Scientist: This site on a SAM-dependent methyltransferase from Oenococcus mixes greasy and aromatic side chains with charged ones. How does a minibinder cover the former without stranding the latter?
Target: MMARNYEKLSEAYYDKIAARFDWSIDGLLSYPFKRLINHELHLQHGQQLLDVGCANGRLLALLNRQAKIQATGLDISAQMIALAKKRLPRGRFVCASAERLPFADGEFDYVICSASFHHFPDPDLFLQEAKRCLEKQGRLIIAEVNIPIFHDFYNRHVAATSEDGDVKAYRPSELSVLFQRNGWQIQKRRLIFQIQYYELSL
Starting binder: VTSEEVERAFDRVQATARRLRRQARRLNGGTDDSDDAQFLPYLLDFLDVQRAEHAAEGANELAAQMLADIQKILDDMERDLDRRE

Colleague: It approaches with its second and third helices. Every structure and binding effect here, however plausible, is computed rather than measured.

Scientist: The first candidate mutates the binder with E53R and M77L. E53 touches target W23, and M77 touches target F153 and H157.

Colleague: Predicted affinity is essentially unchanged, so the starting design remains the template, our best so far. R53 adds contact with target D22 but nears the likewise positive R58, while L77 loses F153. Gains and losses may cancel.

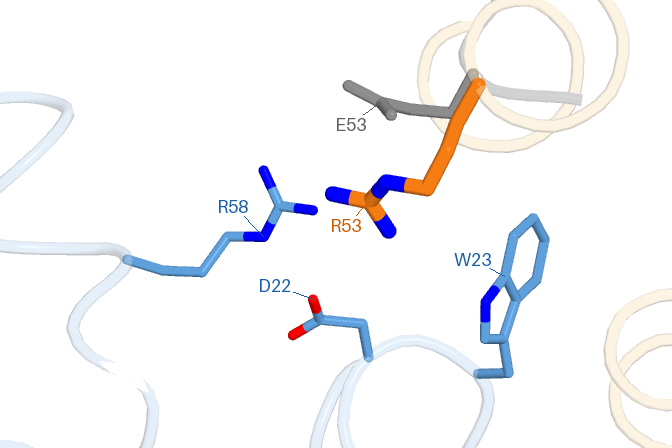
E53R beside target D22, W23 and R58, with the old side chain gray, the new one orange and the target blue. Only one of the repeated predictions is pictured each time, with dashes for its possible hydrogen bonds; the text goes by what most predictions agree on, which may be fewer bonds.

Scientist: What about F39L with I73W? F39 meets target L28, F153 and F193; I73 meets I25 and H157.

Colleague: The pair is predicted to bind worse, with no reliable placement. Leucine may underfill its space, or tryptophan overfill the other.

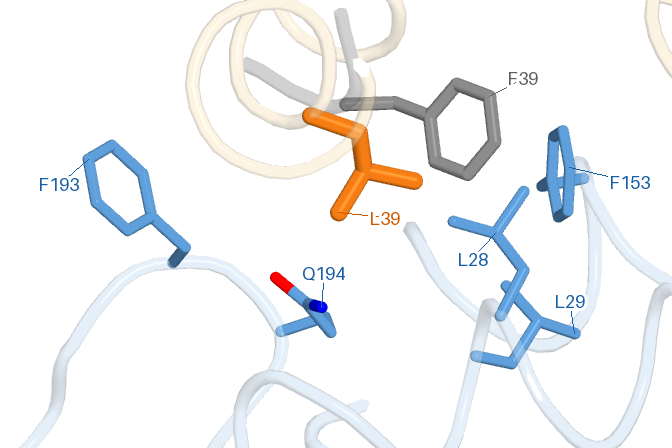
F39L near target L28, F153 and F193.

Scientist: And D45T? D45 hydrogen-bonds to target Y31 and forms a salt bridge with R35.

Colleague: Predicted affinity decreases, and the pose is uncertain. Threonine, branched close to the backbone, may reach those partners poorly and suit the helix less.

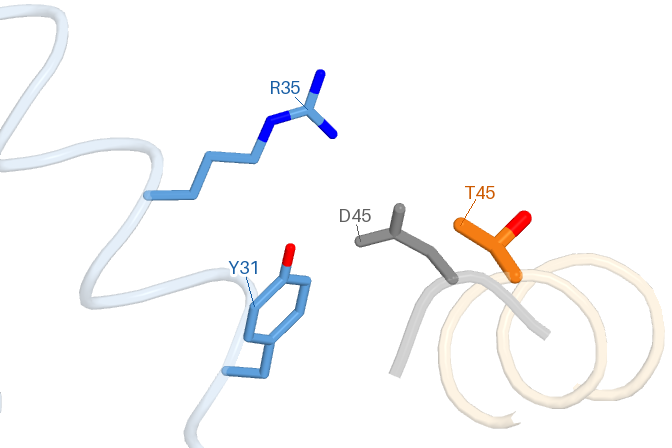
D45T near target Y31 and R35.

Scientist: D36 and D80 both form salt bridges with target R156. What do D36N and D80E do?

Colleague: They are disfavored by the calculation, and no dependable complex emerges. One removes a charge and the other extends it, so either could upset the pairing.

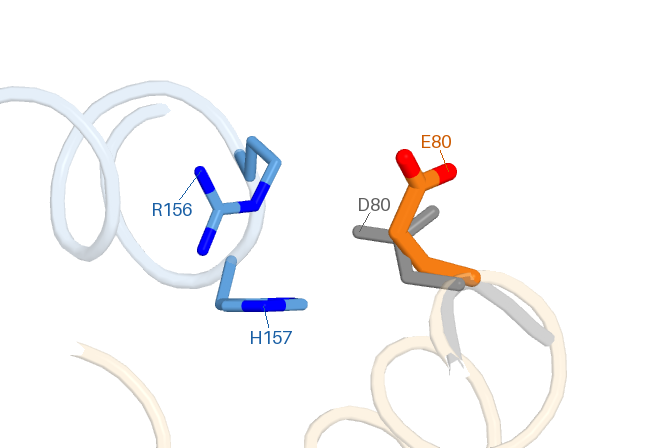
D80E near target R156 and H157, with the variant laid onto the earlier pose.

Scientist: Next is L62K, where leucine rests against target R20 and W23.

Colleague: Predicted affinity increases, and this becomes the template. K62 keeps W23 and hydrogen-bonds to the backbone of target A19. Lysine probably suits this spot because its carbon chain covers the ring while its amine reaches a carbonyl.

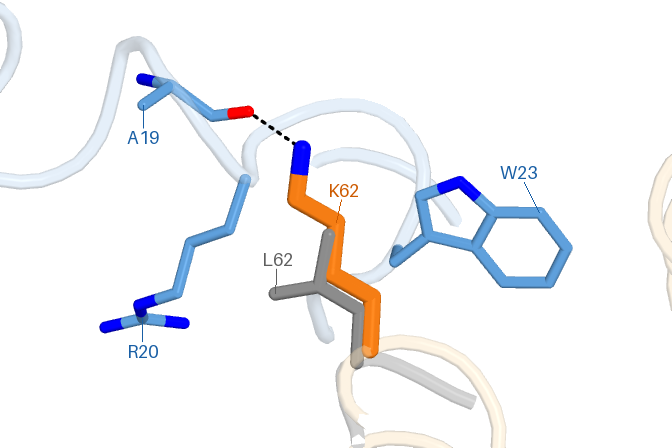
L62K with target A19, R20 and W23.

Scientist: Now S3P, D35A, Y42F and H54F together. S3 has no steady contact, D35 grazes target I149 and F193, Y42 meets P32 and F193, and H54 brushes W23.

Colleague: This is a better predicted binder, and all four carry forward. P3 stays clear, A35 grazes F193, F42 keeps P32, and F54 brushes W23. Shedding a charge beside hydrophobic residues might help, but the contacts don't explain the gain.

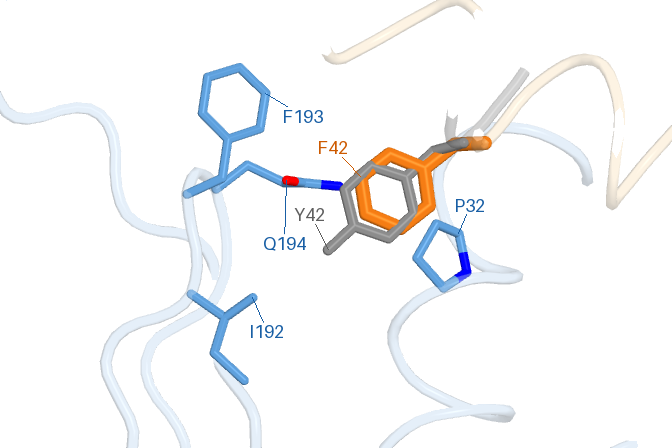
Y42F near target P32, F193 and Q194.

Scientist: How about Q38M, F46N and A63L? Q38 touches target F193, F46 lies across G27, L28 and Y31, and A63 sits against W23.

Colleague: The set is computed to be strongly unfavorable, with no trustworthy pose. Asparagine likely covers the phenylalanine's patch poorly, though leucine could also crowd W23.

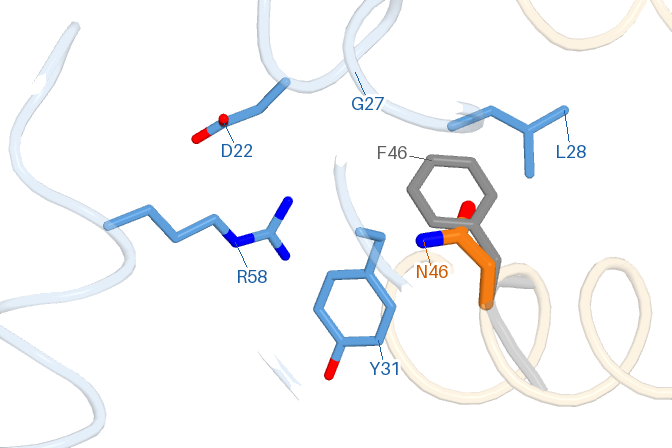
F46N near target G27, L28 and Y31, with the variant laid onto the earlier pose.

Scientist: Take Q50W alone. Q50 touches target W23 and hydrogen-bonds to R58 and the D22 backbone.

Colleague: Predicted affinity decreases sharply, and the placement is unresolved. Tryptophan cannot both donate and accept hydrogen bonds as the amide does, which probably leaves polar partners unsatisfied.

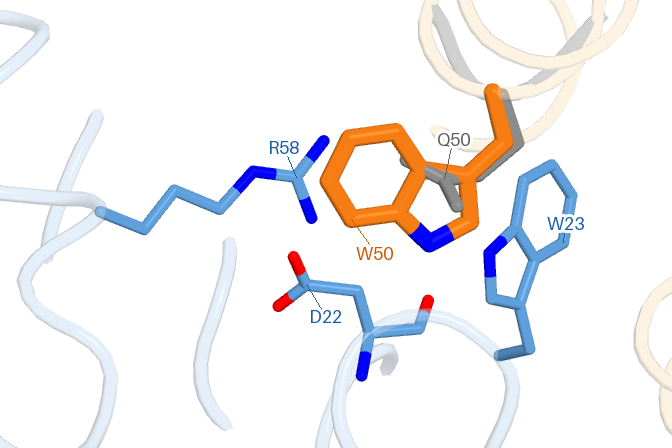
Q50W near target D22, W23 and R58, with the variant laid onto the earlier pose.

Scientist: What happens with P41L and N60E? Neither original residue steadily touches the target.

Colleague: The calculation strongly favors them, giving a new template. Neither replacement makes steady contact either, although binder D76 gains a hydrogen bond to target H157. Removing a proline may regularize the second helix, which carries much of the interface, but the two mutations aren't tested separately.

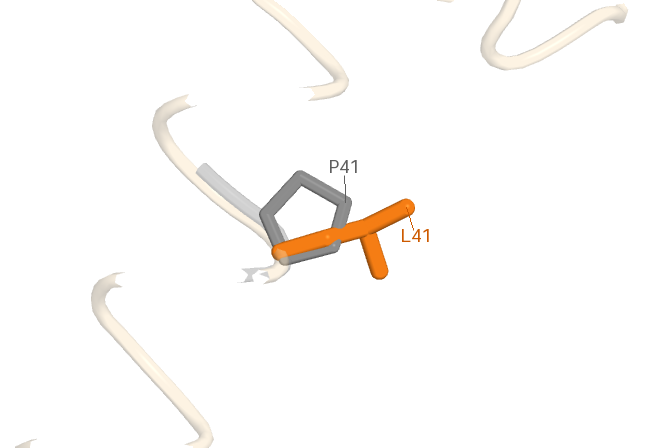
P41L, with the old binder laid onto the new pose and no target residue close enough to draw.

Scientist: Then F42E, D45Q and E60V. F42 now meets target L28, L29 and P32, D45 forms a salt bridge with R35, and E60 has no steady contact.

Colleague: This candidate is predicted to bind better and takes over as the template. E42 keeps P32 and hydrogen-bonds to target Q194, Q45 lies against R35 without the salt bridge, and V60 stays clear. The new hydrogen bond may contribute, and the charge at 45 appears dispensable in this combination.

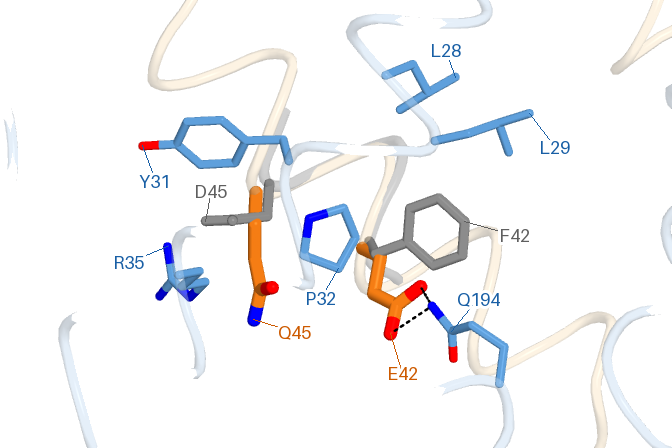
F42E and D45Q among target P32, R35 and Q194.

Scientist: What about M66D? The methionine lies on target W23.

Colleague: That is a much poorer predicted binder. The pose changes, and D66 touches target I25 instead. A short, charged side chain is presumably a poor cover for the tryptophan ring.

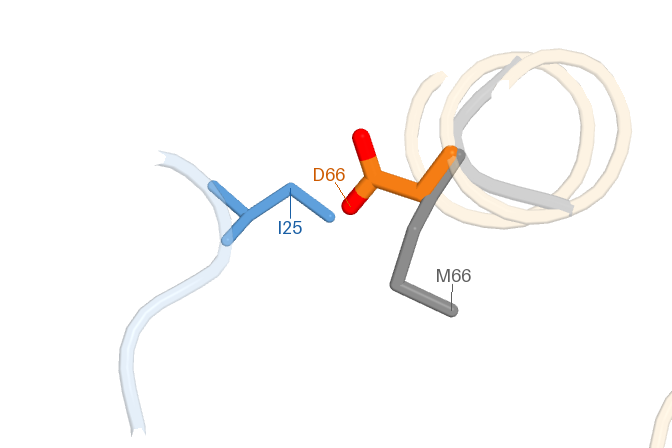
M66D near target I25, with the old binder laid onto the new pose.

Scientist: Consider E42S, V49P and K62M. E42 touches target P32 and bonds to Q194, V49 meets Y31, and K62 bonds to the A19 backbone while touching R20 and W23.

Colleague: Predicted affinity decreases steeply. S42 only skims L28 and P32, P49 skims Y31, and M62 keeps R20 and W23, while binder F54 settles against W23. The hydrogen bonds to Q194 and A19 disappear, and proline may distort the helix, so the causes can't be separated.

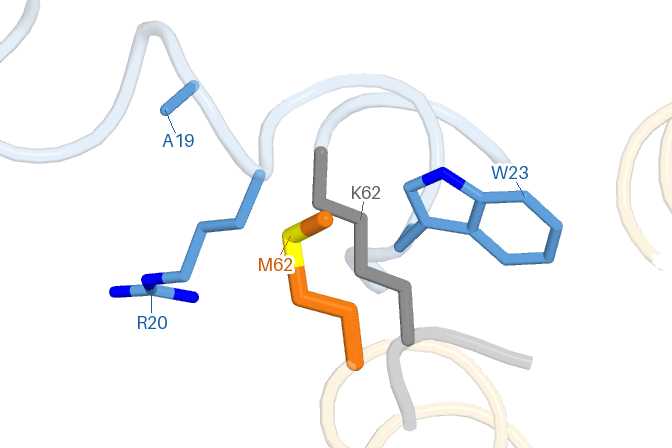
K62M with target A19, R20 and W23.

Scientist: And Q38L, Q45E, F54E and D80E? The original residues touch target F193, R35, W23 and H157 respectively, F54 only lightly.

Colleague: They are heavily disfavored by the calculation, and without a credible pose the cause is unclear. D80E also appears in an earlier disfavored candidate, but never alone.

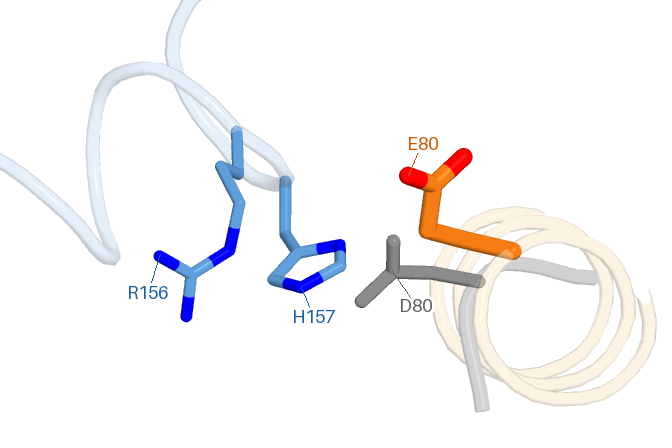
D80E near target R156 and H157, with the variant laid onto the earlier pose.

Scientist: Next, F46W with A59S. F46 covers target G27, L28 and Y31, and A59 touches W23.

Colleague: The pair is predicted to bind far worse. W46 keeps those partners and adds target D22 and R58, but S59 lets go of W23. Binder V49 loses Y31, and Q45 trades packing against R35 for a hydrogen bond. The larger ring may displace its neighbors, so wider contact needn't mean better fit.

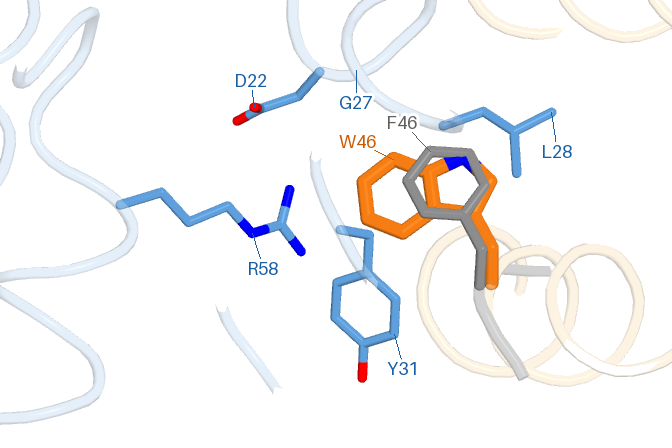
F46W among target D22, G27, L28, Y31 and R58.

Scientist: What does Q50L do, where glutamine touches target W23 and bonds to R58 and the D22 backbone?

Colleague: It is computed to be very unfavorable, and the binder's position is uncertain. Leucine is close to glutamine in size, so together with Q50W this points to lost hydrogen bonding more than to bulk.

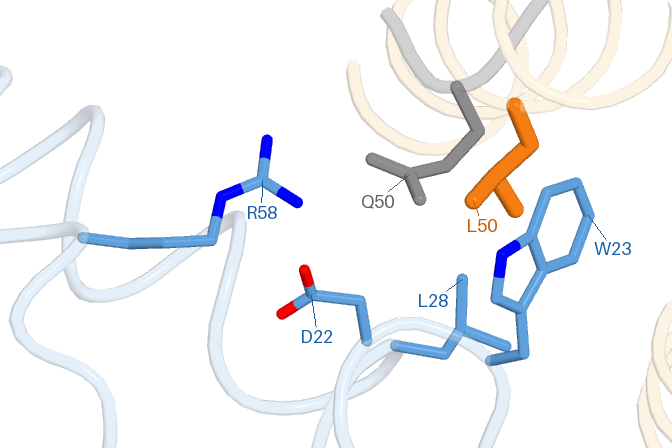
Q50L near target D22, W23 and R58.

Scientist: How about D36H, F46H, D69E and I70P? D36 skims target F153, R156 and H157, F46 covers G27, L28 and Y31, D69 meets I25, and I70 meets L28.

Colleague: Predicted affinity decreases greatly, with no convincing complex. Proline could break the third helix, and histidine is more polar than phenylalanine, but no single mutation can be blamed.

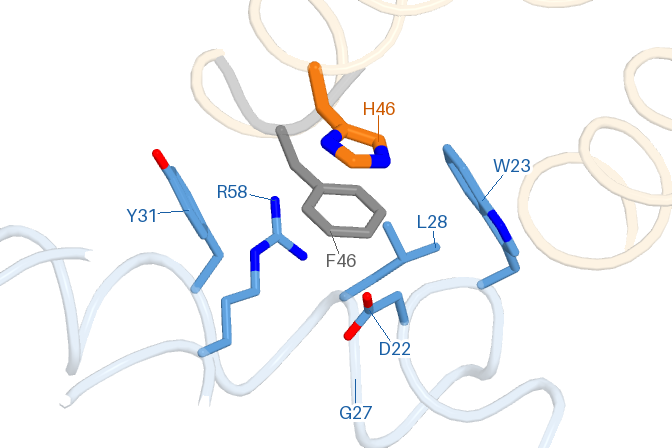
F46H near target G27, L28 and Y31.

Scientist: Which design is best overall?

Colleague: The template that gained F42E, D45Q and E60V, which also carries S3P, D35A, P41L, H54F and L62K. It is a far better predicted binder than the start, with a confidently modelled interface.
Final binder: VTPEEVERAFDRVQATARRLRRQARRLNGGTDDSADAQFLLELLQFLDVQRAEFAAEGAVEKAAQMLADIQKILDDMERDLDRRE

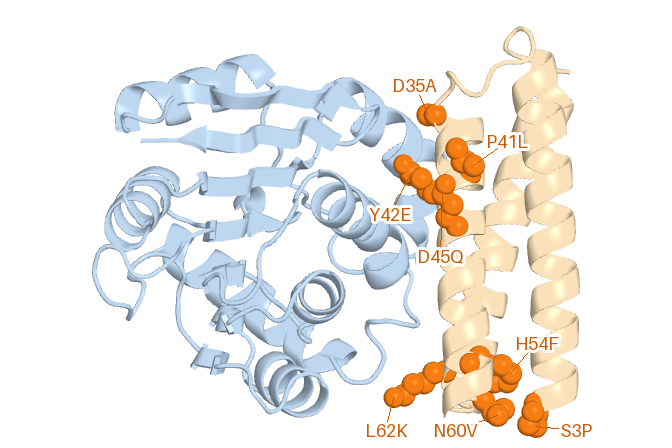
The whole final complex, with the target pale blue, the binder pale orange and side chains that differ from the start as orange spheres.

Scientist: So what does this target want from a binder?

Colleague: The predictions favor nonpolar cover for its hydrophobic surface: binder M66, with A59 and A63, on target W23; F46 across G27, L28 and Y31; and F39 against L28 and F153. Beside that, they favor well-placed polar groups: Q50 for target D22 and R58, K62 for the A19 backbone, and possibly E42 for Q194. Support is clearest at binder positions 50, 62 and 66, each changed alone.

Avoid hydrophobic replacements at 50, aspartate at 66 and threonine at 45. With less certainty, because those mutations come in groups, the predictions also argue against replacing F46 and against prolines within the contacting helices.